# A nanobody at the helices and loops of YigI

An arginine on one strand of YigI, a bacterial medium/long-chain acyl-CoA thioesterase, stood out in a site otherwise rich in alanine. A nanobody directed at this site was varied through a series of candidates, each built on the current lead and compared with it. All structures and effects on binding described here were computed, and none was measured.

Target sequence: MSEQADALLAHGREVLASQPFSVLVGTELAALSPGRAELRLAIRPDLQQQYGFLHGGVVSYMADNALTYAGGAAMAAPVVTSEYKINYLRPAIGEMLIARAECLSRGRQQAVVRCDVFVLKDGEEKLCAVAQGTIARMGEGS

Starting nanobody: QVQLQESGGGLVQAGGSLRLSCAASGSIDDSSYVGWYRQAPGKQREFVAISSRYSSGYAGSVKGRFTISRDNAKNTVYLQMNSLEPEDTAVYYCNVFTIDNSYWGQGTQVTVSA

The predicted pose of the binder on its target:
């Protein structure tokens, strides 16, 4: 871990704490560097759907936020998700959800980013979703 | 290839101020982070301040006292250091980094006397 990654992670955590929805959900930023991000979320009953596994919307939120962090860090700019696709591979049952995103390509206005989402149970990670999307630089605002 | 040159270090009394400058030899990529780091004797180099073109972040120990800024027309990064404490004594390094590259200056000494 370099000093630059430490600096970026600290700043990224301040940004996460300023996101009311992420605070509500309880998301933690575990790693950040240009083009890479890892988010973690402790799984609890109020995040689950009626069959007792994590709501797909929470899985999708974790992927979306991780894509945005990785793309934003790659472009060193404010960004939004333009679009992404997610495939749910298995129910997320366990103690923690982990989203790992990596920038595949960076341009002037957009980045293409992938995200793999894992559920941690009994010390083992299992892939539960995969996503890929386009992260767009926010306009040069007024 | 960007070369970085720091200046503005020196000896100052506790409670005083200094402004460090970091001149880049060419234009700084829009996708770059710029920053200041410091290394006290016998310690690891630590983050002080980081900035993109859009936002800035600071280490907890300097927040509210130090301000990073950038003059794009002059390809220069600044660190304004106010309310200096003896614990701020260190060599201060300028850094510019992207997904692909990282460039460091040679450092400038800041010494804060009690």
């Amino acid at each position: 871990m370099s000093e630059q990654a430490d600096a970026l992670l600290a700043h990224g955590r301040e940004v996460l704490a300023s996101q009311p929805f992420s605070v509500l959900v309880g998301t933690e930023l575990a790693a950040l560097s240009p083009g890479r991000a890892e988010l973690r979320l402790a799984i609890r009953p109020d995040l689950q759907q009626q069959y007792g596994f994590l709501h797909g919307g929470v899985v999708s939120y974790m992927a979306d936020n991780a894509l945005t962090y990785a793309g934003g860090a790659a472009m060193a700019a404010p960004v939004v998700t333009s679009e992404y696709k997610i495939n749910y591979l298995r129910p997320a049952i366990g103690e923690m959800l982990i989203a790992r995103a990596e920038c595949l390509s960076r341009g002037r206005q957009q980045a293409v980013v992938r995200c793999d989402v894992f559920v941690l149970k009994d010390g083992e990670e299992k892939l539960c979703a995969v996503a890929q999307g386009t992260i767009a630089r926010m306009g040069e605002g007024s | 290839q960007v070369q970085l040159q720091e200046s503005g270090g020196g000896l100052v009394q506790a409670g005083g101020s200094l402004r460090l400058s970091c001149a880049a030899s060419g234009s700084i990529d829009d996708s770059s982070y710029v920053g200041w780091y410091r290394q006290a004797p016998g310690k690891q180099r630590e983050f002080v301040a980081i900035s993109s073109r859009y936002s800035s972040g600071y280490a907890g120990s300097v927040k509210g006292r130090f301000t990073i800024s950038r003059d794009n027309a002059k390809n220069t990064v600044y660190l304004q250091m106010n309310s200096l404490e003896p614990e701020d004594t260190a060599v201060y390094y300028c850094n510019v980094f992207t997904i692909d590259n990282s460039y460091w200056g040679q450092g400038t000494q800041v010494t804060v006397s009690a």

Residues are numbered sequentially along each chain, with no antibody numbering scheme. In the starting model, the nanobody's framework lay along the target helix bearing Glu3, Gln4, Ala7 and Glu14. CDR1 and CDR2 covered the target's stretch from Ala73 to Pro78, while CDR3 reached its Pro34 and Arg106.

## The CDR loops facing Pro34, Ala76 and His11

The first candidate had valine in place of Ile99, a CDR3 residue that rested against the target's Pro34 and Arg106. The result was a predicted loss. Valine kept Pro34 and met the target's Ala74, but no longer touched Arg106. Being one carbon shorter, it probably filled this space less well, and the starting design remained the current lead.

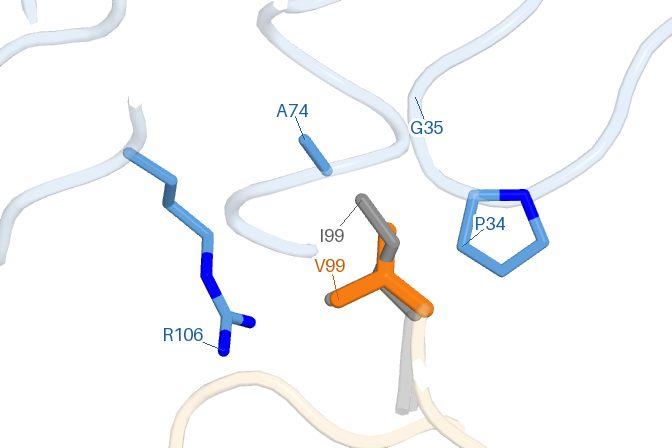
Valine in place of Ile99 near target Pro34, Gly35, Ala74 and Arg106, with the old side chain gray, the new one orange and target residues blue. Each close-up shows one of several predicted models, with close polar atoms joined by dashes; the text goes by what most predictions agree on, which may be fewer bonds.

Next came tyrosine in place of Ser32, in CDR1, where the serine only grazed the target's Ala76. This candidate was predicted to bind more weakly and was set aside. The much larger ring also just brushed Ala76, so the contacts offered no explanation.

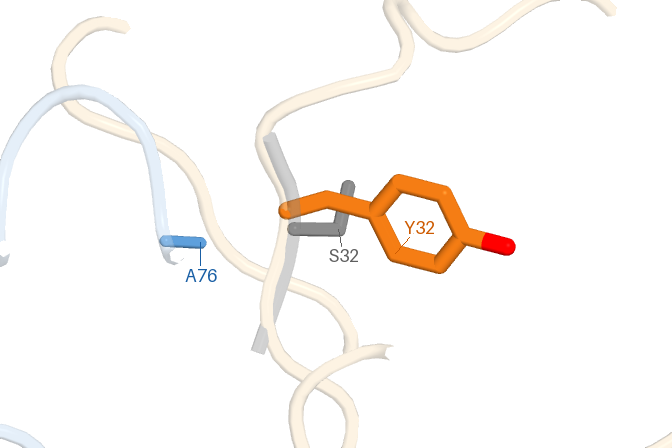
Tyrosine in place of Ser32, beside target Ala76.

In CDR2, Ser52 lay against the same target alanine. With asparagine in place of Ser52, predicted binding was essentially unchanged, and the current lead stood. The amide kept the contact and added a hydrogen bond to the backbone of Ala76. Such a bond may do little more than repay the cost of removing water from both partners.

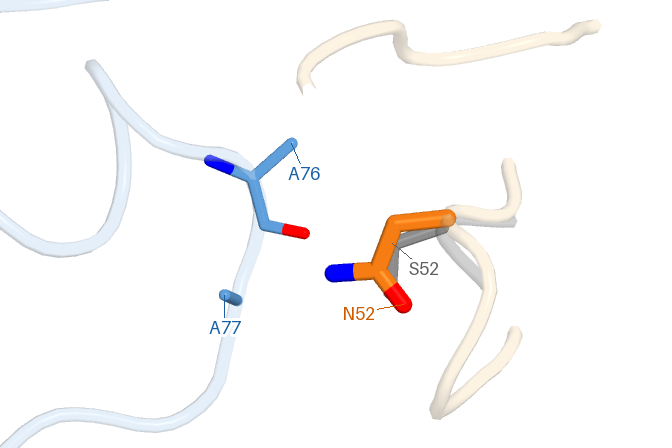
Asparagine in place of Ser52, with target Ala76 and Ala77.

The following candidate combined leucine in place of Ser52 with serine in place of Phe97, whose ring in CDR3 touched the target's Gln4 and Pro34. The predicted effect was strongly negative, and neither replacement was kept. The nanobody could no longer be placed reliably on the target. Leucine may have crowded Ala76, or losing the ring may have left a cavity, but the two could not be separated.

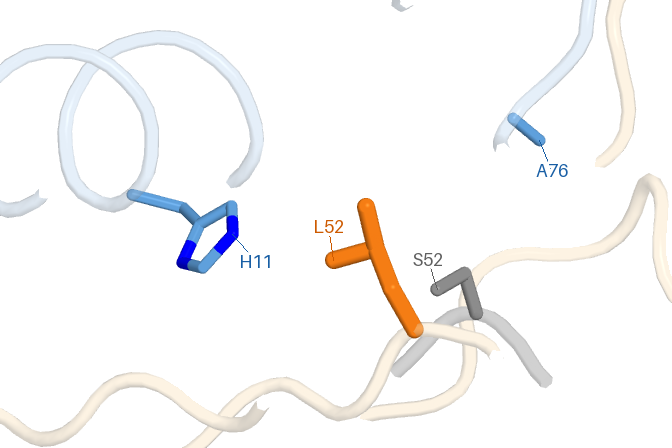
Leucine in place of Ser52, one of the two replacements, with target His11 and Ala76.

Further along CDR2, Ser55 formed a hydrogen bond with the target's His11. Arginine in place of Ser55 was expected to hurt binding and was not retained. It leaned against the histidine without the hydrogen bond, while the nanobody's Trp104 gained contact with target Gln4. A long, charged side chain was perhaps a poorer partner for His11 than a short hydroxyl-bearing one.

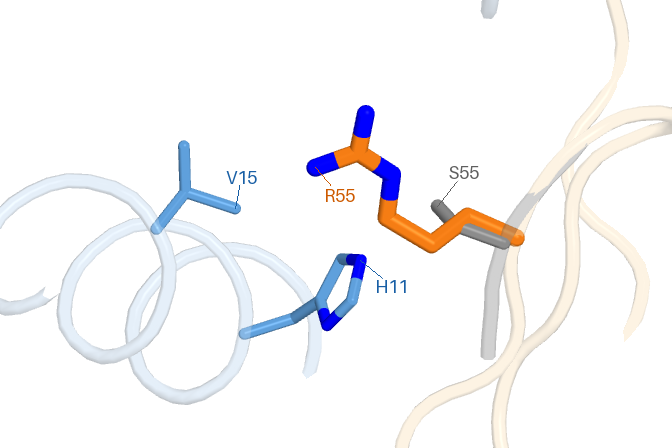
Arginine in place of Ser55, with target His11 and Val15.

Another candidate paired proline in place of Tyr33 with valine in place of Ile99. The CDR1 tyrosine had nestled among the target's Leu8, Ala73 and Ala76 and bonded to the Ala73 backbone, while the isoleucine touched Pro34 and Arg106. A large predicted loss ruled the pair out, and no trustworthy binding position emerged. Since valine alone had done less harm, proline probably added to the damage, whether by removing the aromatic ring or by constraining the backbone.

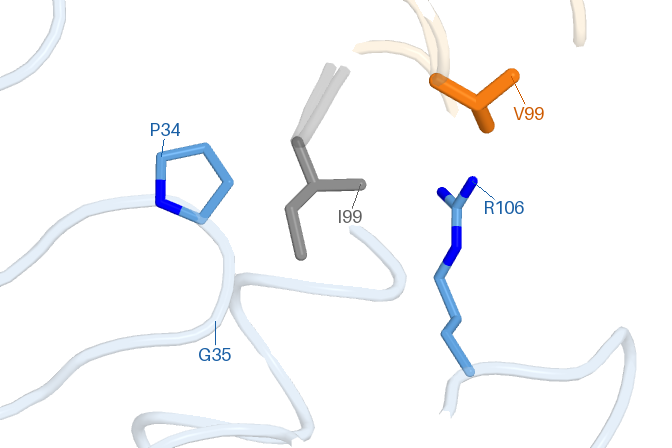
Valine in place of Ile99, with the variant laid onto the earlier design's pose beside target Pro34, Gly35 and Arg106.

Asparagine in place of Ser52, the neighbour of target Ala76, was then tried together with asparagine in place of Thr98, a CDR3 residue with only marginal contact to target Pro34. This candidate was predicted to bind more tightly and became the current lead, with both replacements carried forward. Asn52 again bonded to the Ala76 backbone, and Asn98 remained at the fringe of Pro34. Elsewhere, the nanobody's Asp29 gained a salt bridge with target Arg106, and its Tyr33 lost the hydrogen bond to Ala73. Because Asn52 alone had been neutral, the benefit seemed to need Asn98, by itself or in combination, possibly through an effect on loop shape.

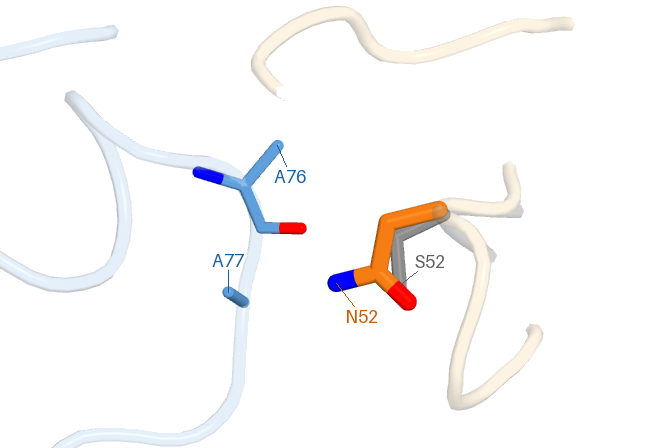
Asparagine in place of Ser52, one of the paired replacements, with target Ala76 and Ala77.

## CDR3 and CDR1 around Arg106

Position 99 was next given tryptophan in place of the isoleucine that touched target Pro34 and Arg106. The predicted effect was neutral, so the current lead kept isoleucine. The indole left Pro34 and lay along the target's Cys103, Ser105 and Arg106, while the nanobody's Asp29 lost its salt bridge. There was evidently room for bulk, but the new contacts may only have offset those given up.

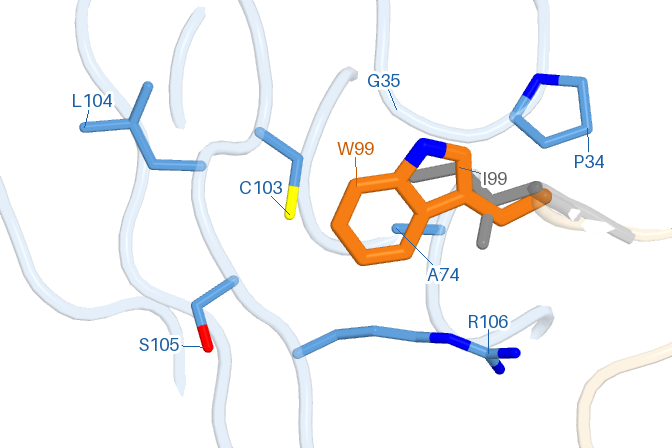
Tryptophan in place of Ile99, with target Pro34, Gly35, Ala74 and Cys103 through Arg106.

The adjacent nanobody residue, Asn98, scarcely reached the target's Pro34. Leucine in place of Asn98 produced a large predicted loss and was discarded. Leucine touched Pro34 just as lightly, but nearby the nanobody lost the hydrogen bond from Asn95 to target Gln4 and the salt bridge from Asp100 to target Arg106. With threonine and asparagine both tolerated here, a small polar residue may help to hold CDR3 in a shape that presents its neighbours.

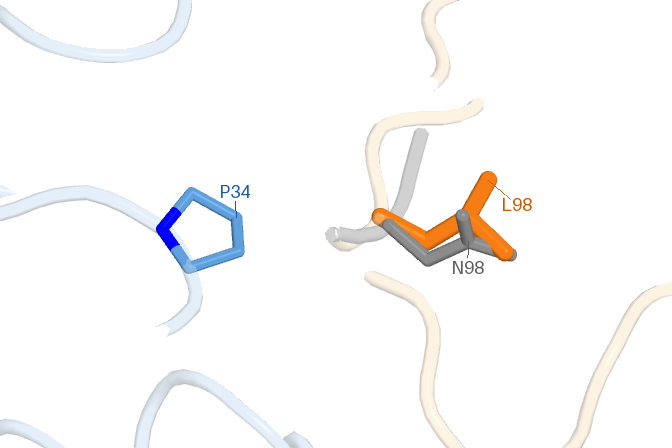
Leucine in place of Asn98, beside target Pro34.

In CDR1, Ser31 sat against the target's Met75 and formed hydrogen bonds with that residue's backbone and with Arg106 and Arg137. Lysine in place of Ser31 was expected neither to help nor to hurt, and serine stayed. The lysine lay against Met75 and Arg106 without those hydrogen bonds. The nanobody's Asp30 gained a salt bridge with Arg137 as Asp29 lost its own with Arg106, suggesting that this polar patch could rearrange at little net cost.

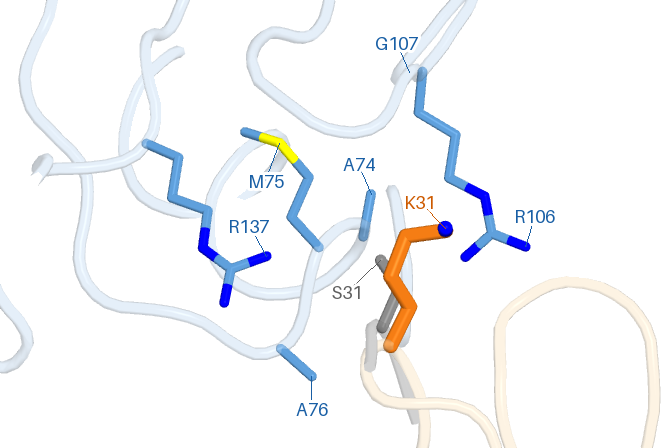
Lysine in place of Ser31, with target Ala74, Met75, Ala76, Arg106, Gly107 and Arg137.

A further CDR3 candidate carried leucine in place of Ile99, next to target Pro34 and Arg106, and arginine in place of Ser102, which had a hydrogen bond to target Gln4. The predicted effect was negative, leaving the current lead unchanged. Leucine preserved the isoleucine's contacts, whereas arginine hardly reached Gln4. The nanobody's Asn95 also lost its hydrogen bond to Gln4, and its Tyr37 shifted from that glutamine to Ala7. Disruption around Gln4 was a plausible cause, although neither replacement was tested alone.

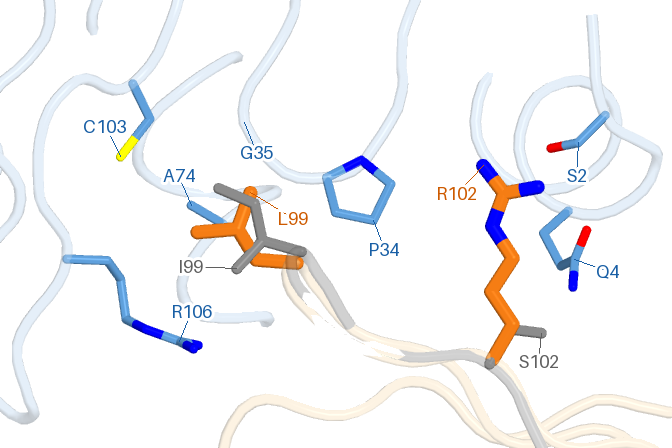
Leucine in place of Ile99 and arginine in place of Ser102, with target Ser2, Gln4, Pro34, Gly35, Ala74, Cys103 and Arg106.

## The helical face at His11 and Leu8

Gly57 of CDR2, having no side chain, made only glancing contact with the target's His11. Threonine in place of Gly57 gave a predicted gain, and this candidate took over as the current lead. The threonine settled against target Ala10, His11 and Glu14, with hydrogen bonds to the latter two. The nanobody's Phe47 gained contacts with Asp6 and Ala10 of the same helix, while its Ser55 gave up the bond to His11. A compact side chain offering both a methyl and a hydroxyl probably suited this partly polar surface and filled a gap.

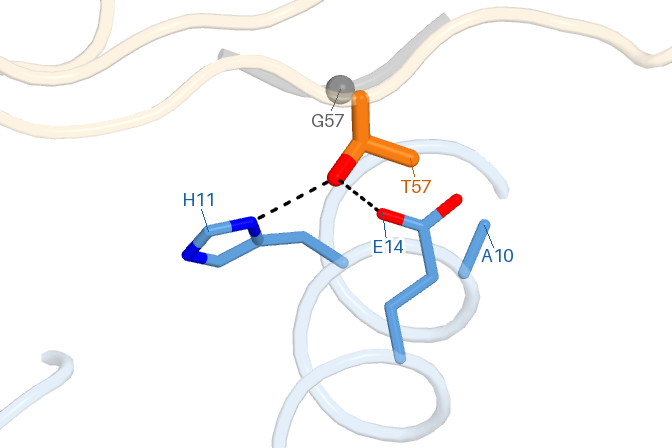
Threonine in place of Gly57, with target Ala10, His11 and Glu14.

The nanobody's Tyr33 still lay among target Leu8, Ala73 and Ala76. With leucine in place of Tyr33, the design was predicted to bind far more weakly, and tyrosine was retained. The modelled complex was too uncertain for contacts to be assigned. Hydrophobicity alone appeared insufficient, perhaps because leucine lacks the reach and flat face of a ring.

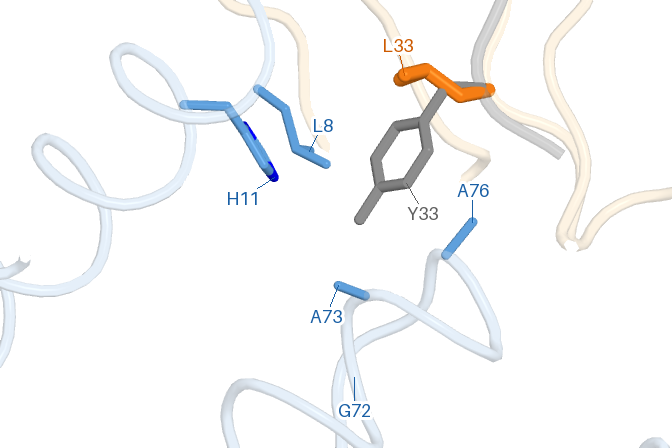
Leucine in place of Tyr33, with the variant laid onto the earlier design's pose near target Leu8, His11, Gly72, Ala73 and Ala76.

Glutamate in place of Tyr33 introduced a charge at the position facing those same nonpolar residues. It was expected to hurt binding severely and was dropped. The nanobody adopted a different pose, in which the glutamate touched the target's Arg40 and Met96 and formed a salt bridge with the arginine. The original pocket presumably offered too little to compensate for burying a carboxylate.

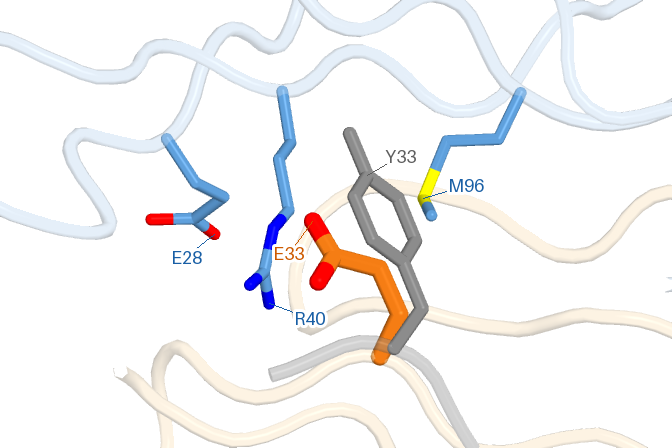
Glutamate in place of Tyr33, with the old binder laid onto the new pose near target Glu28, Arg40 and Met96.

Tryptophan in place of Tyr33 presented a larger ring system to target Leu8, Ala73 and Ala76. Its predicted effect was positive, and the candidate became the current lead. The indole kept the tyrosine's contacts, extended to the target's His11 and made a hydrogen bond to the Ala73 backbone. Taken with the results for proline, leucine and glutamate, this suggested a pocket best filled by a broad aromatic side chain.

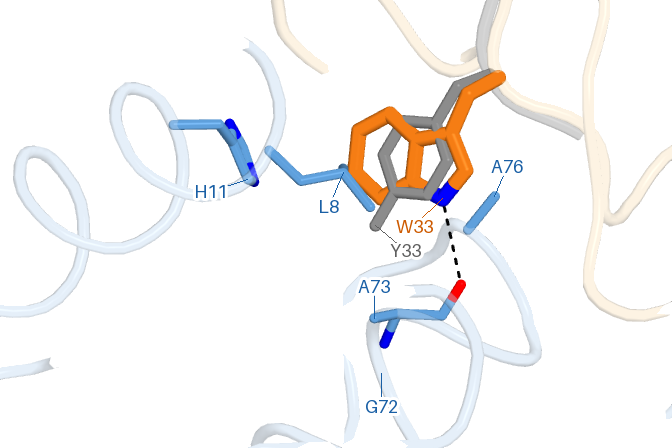
Tryptophan in place of Tyr33, with target Leu8, His11, Gly72, Ala73 and Ala76.

## The interface as a whole

That last candidate was the best overall, carrying Trp33, Asn52, Thr57 and Asn98. It was predicted to bind far more tightly than the starting nanobody, and its interface was modelled with confidence.

Final nanobody: QVQLQESGGGLVQAGGSLRLSCAASGSIDDSSWVGWYRQAPGKQREFVAISNRYSSTYAGSVKGRFTISRDNAKNTVYLQMNSLEPEDTAVYYCNVFNIDNSYWGQGTQVTVSA

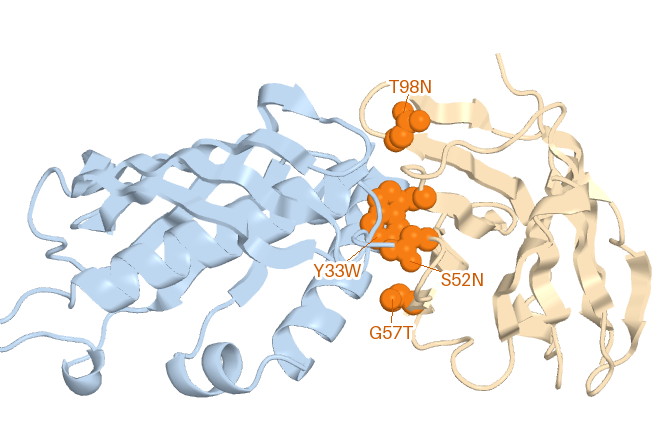
The whole final complex, with the target pale blue, the nanobody pale orange and side chains that differ from the start shown as orange spheres.

For this target, the predictions favored a large aromatic residue at nanobody position 33, best of all tryptophan, between the target's Leu8, His11, Ala73 and Ala76. They favored threonine over glycine at 57, facing target His11 and Glu14, and a small polar residue at 98, with asparagine there accompanied by asparagine at 52. Position 99 accepted isoleucine or tryptophan, and position 31 serine or lysine.

Around these, the best model retained the nanobody's Phe47 and Ile50 against the target helix, Phe97 against Gln4, Leu8 and Pro34, and hydrogen bonds from Asn95 and Ser102 to Gln4. Complementary charges completed the interface, with the nanobody's Arg45 and Lys63 meeting target Glu3 and Glu14, and its Asp100 and Asp30 meeting target Arg106 and Arg108. These contacts persisted or appeared without being tested individually.

The predictions argued most strongly against leucine or glutamate at nanobody position 33 and leucine at 98, and also against valine at 99, tyrosine at 32 and arginine at 55. Proline at 33, leucine at 52 with serine at 97, and leucine at 99 with arginine at 102 were disfavored as well, though only as parts of paired replacements.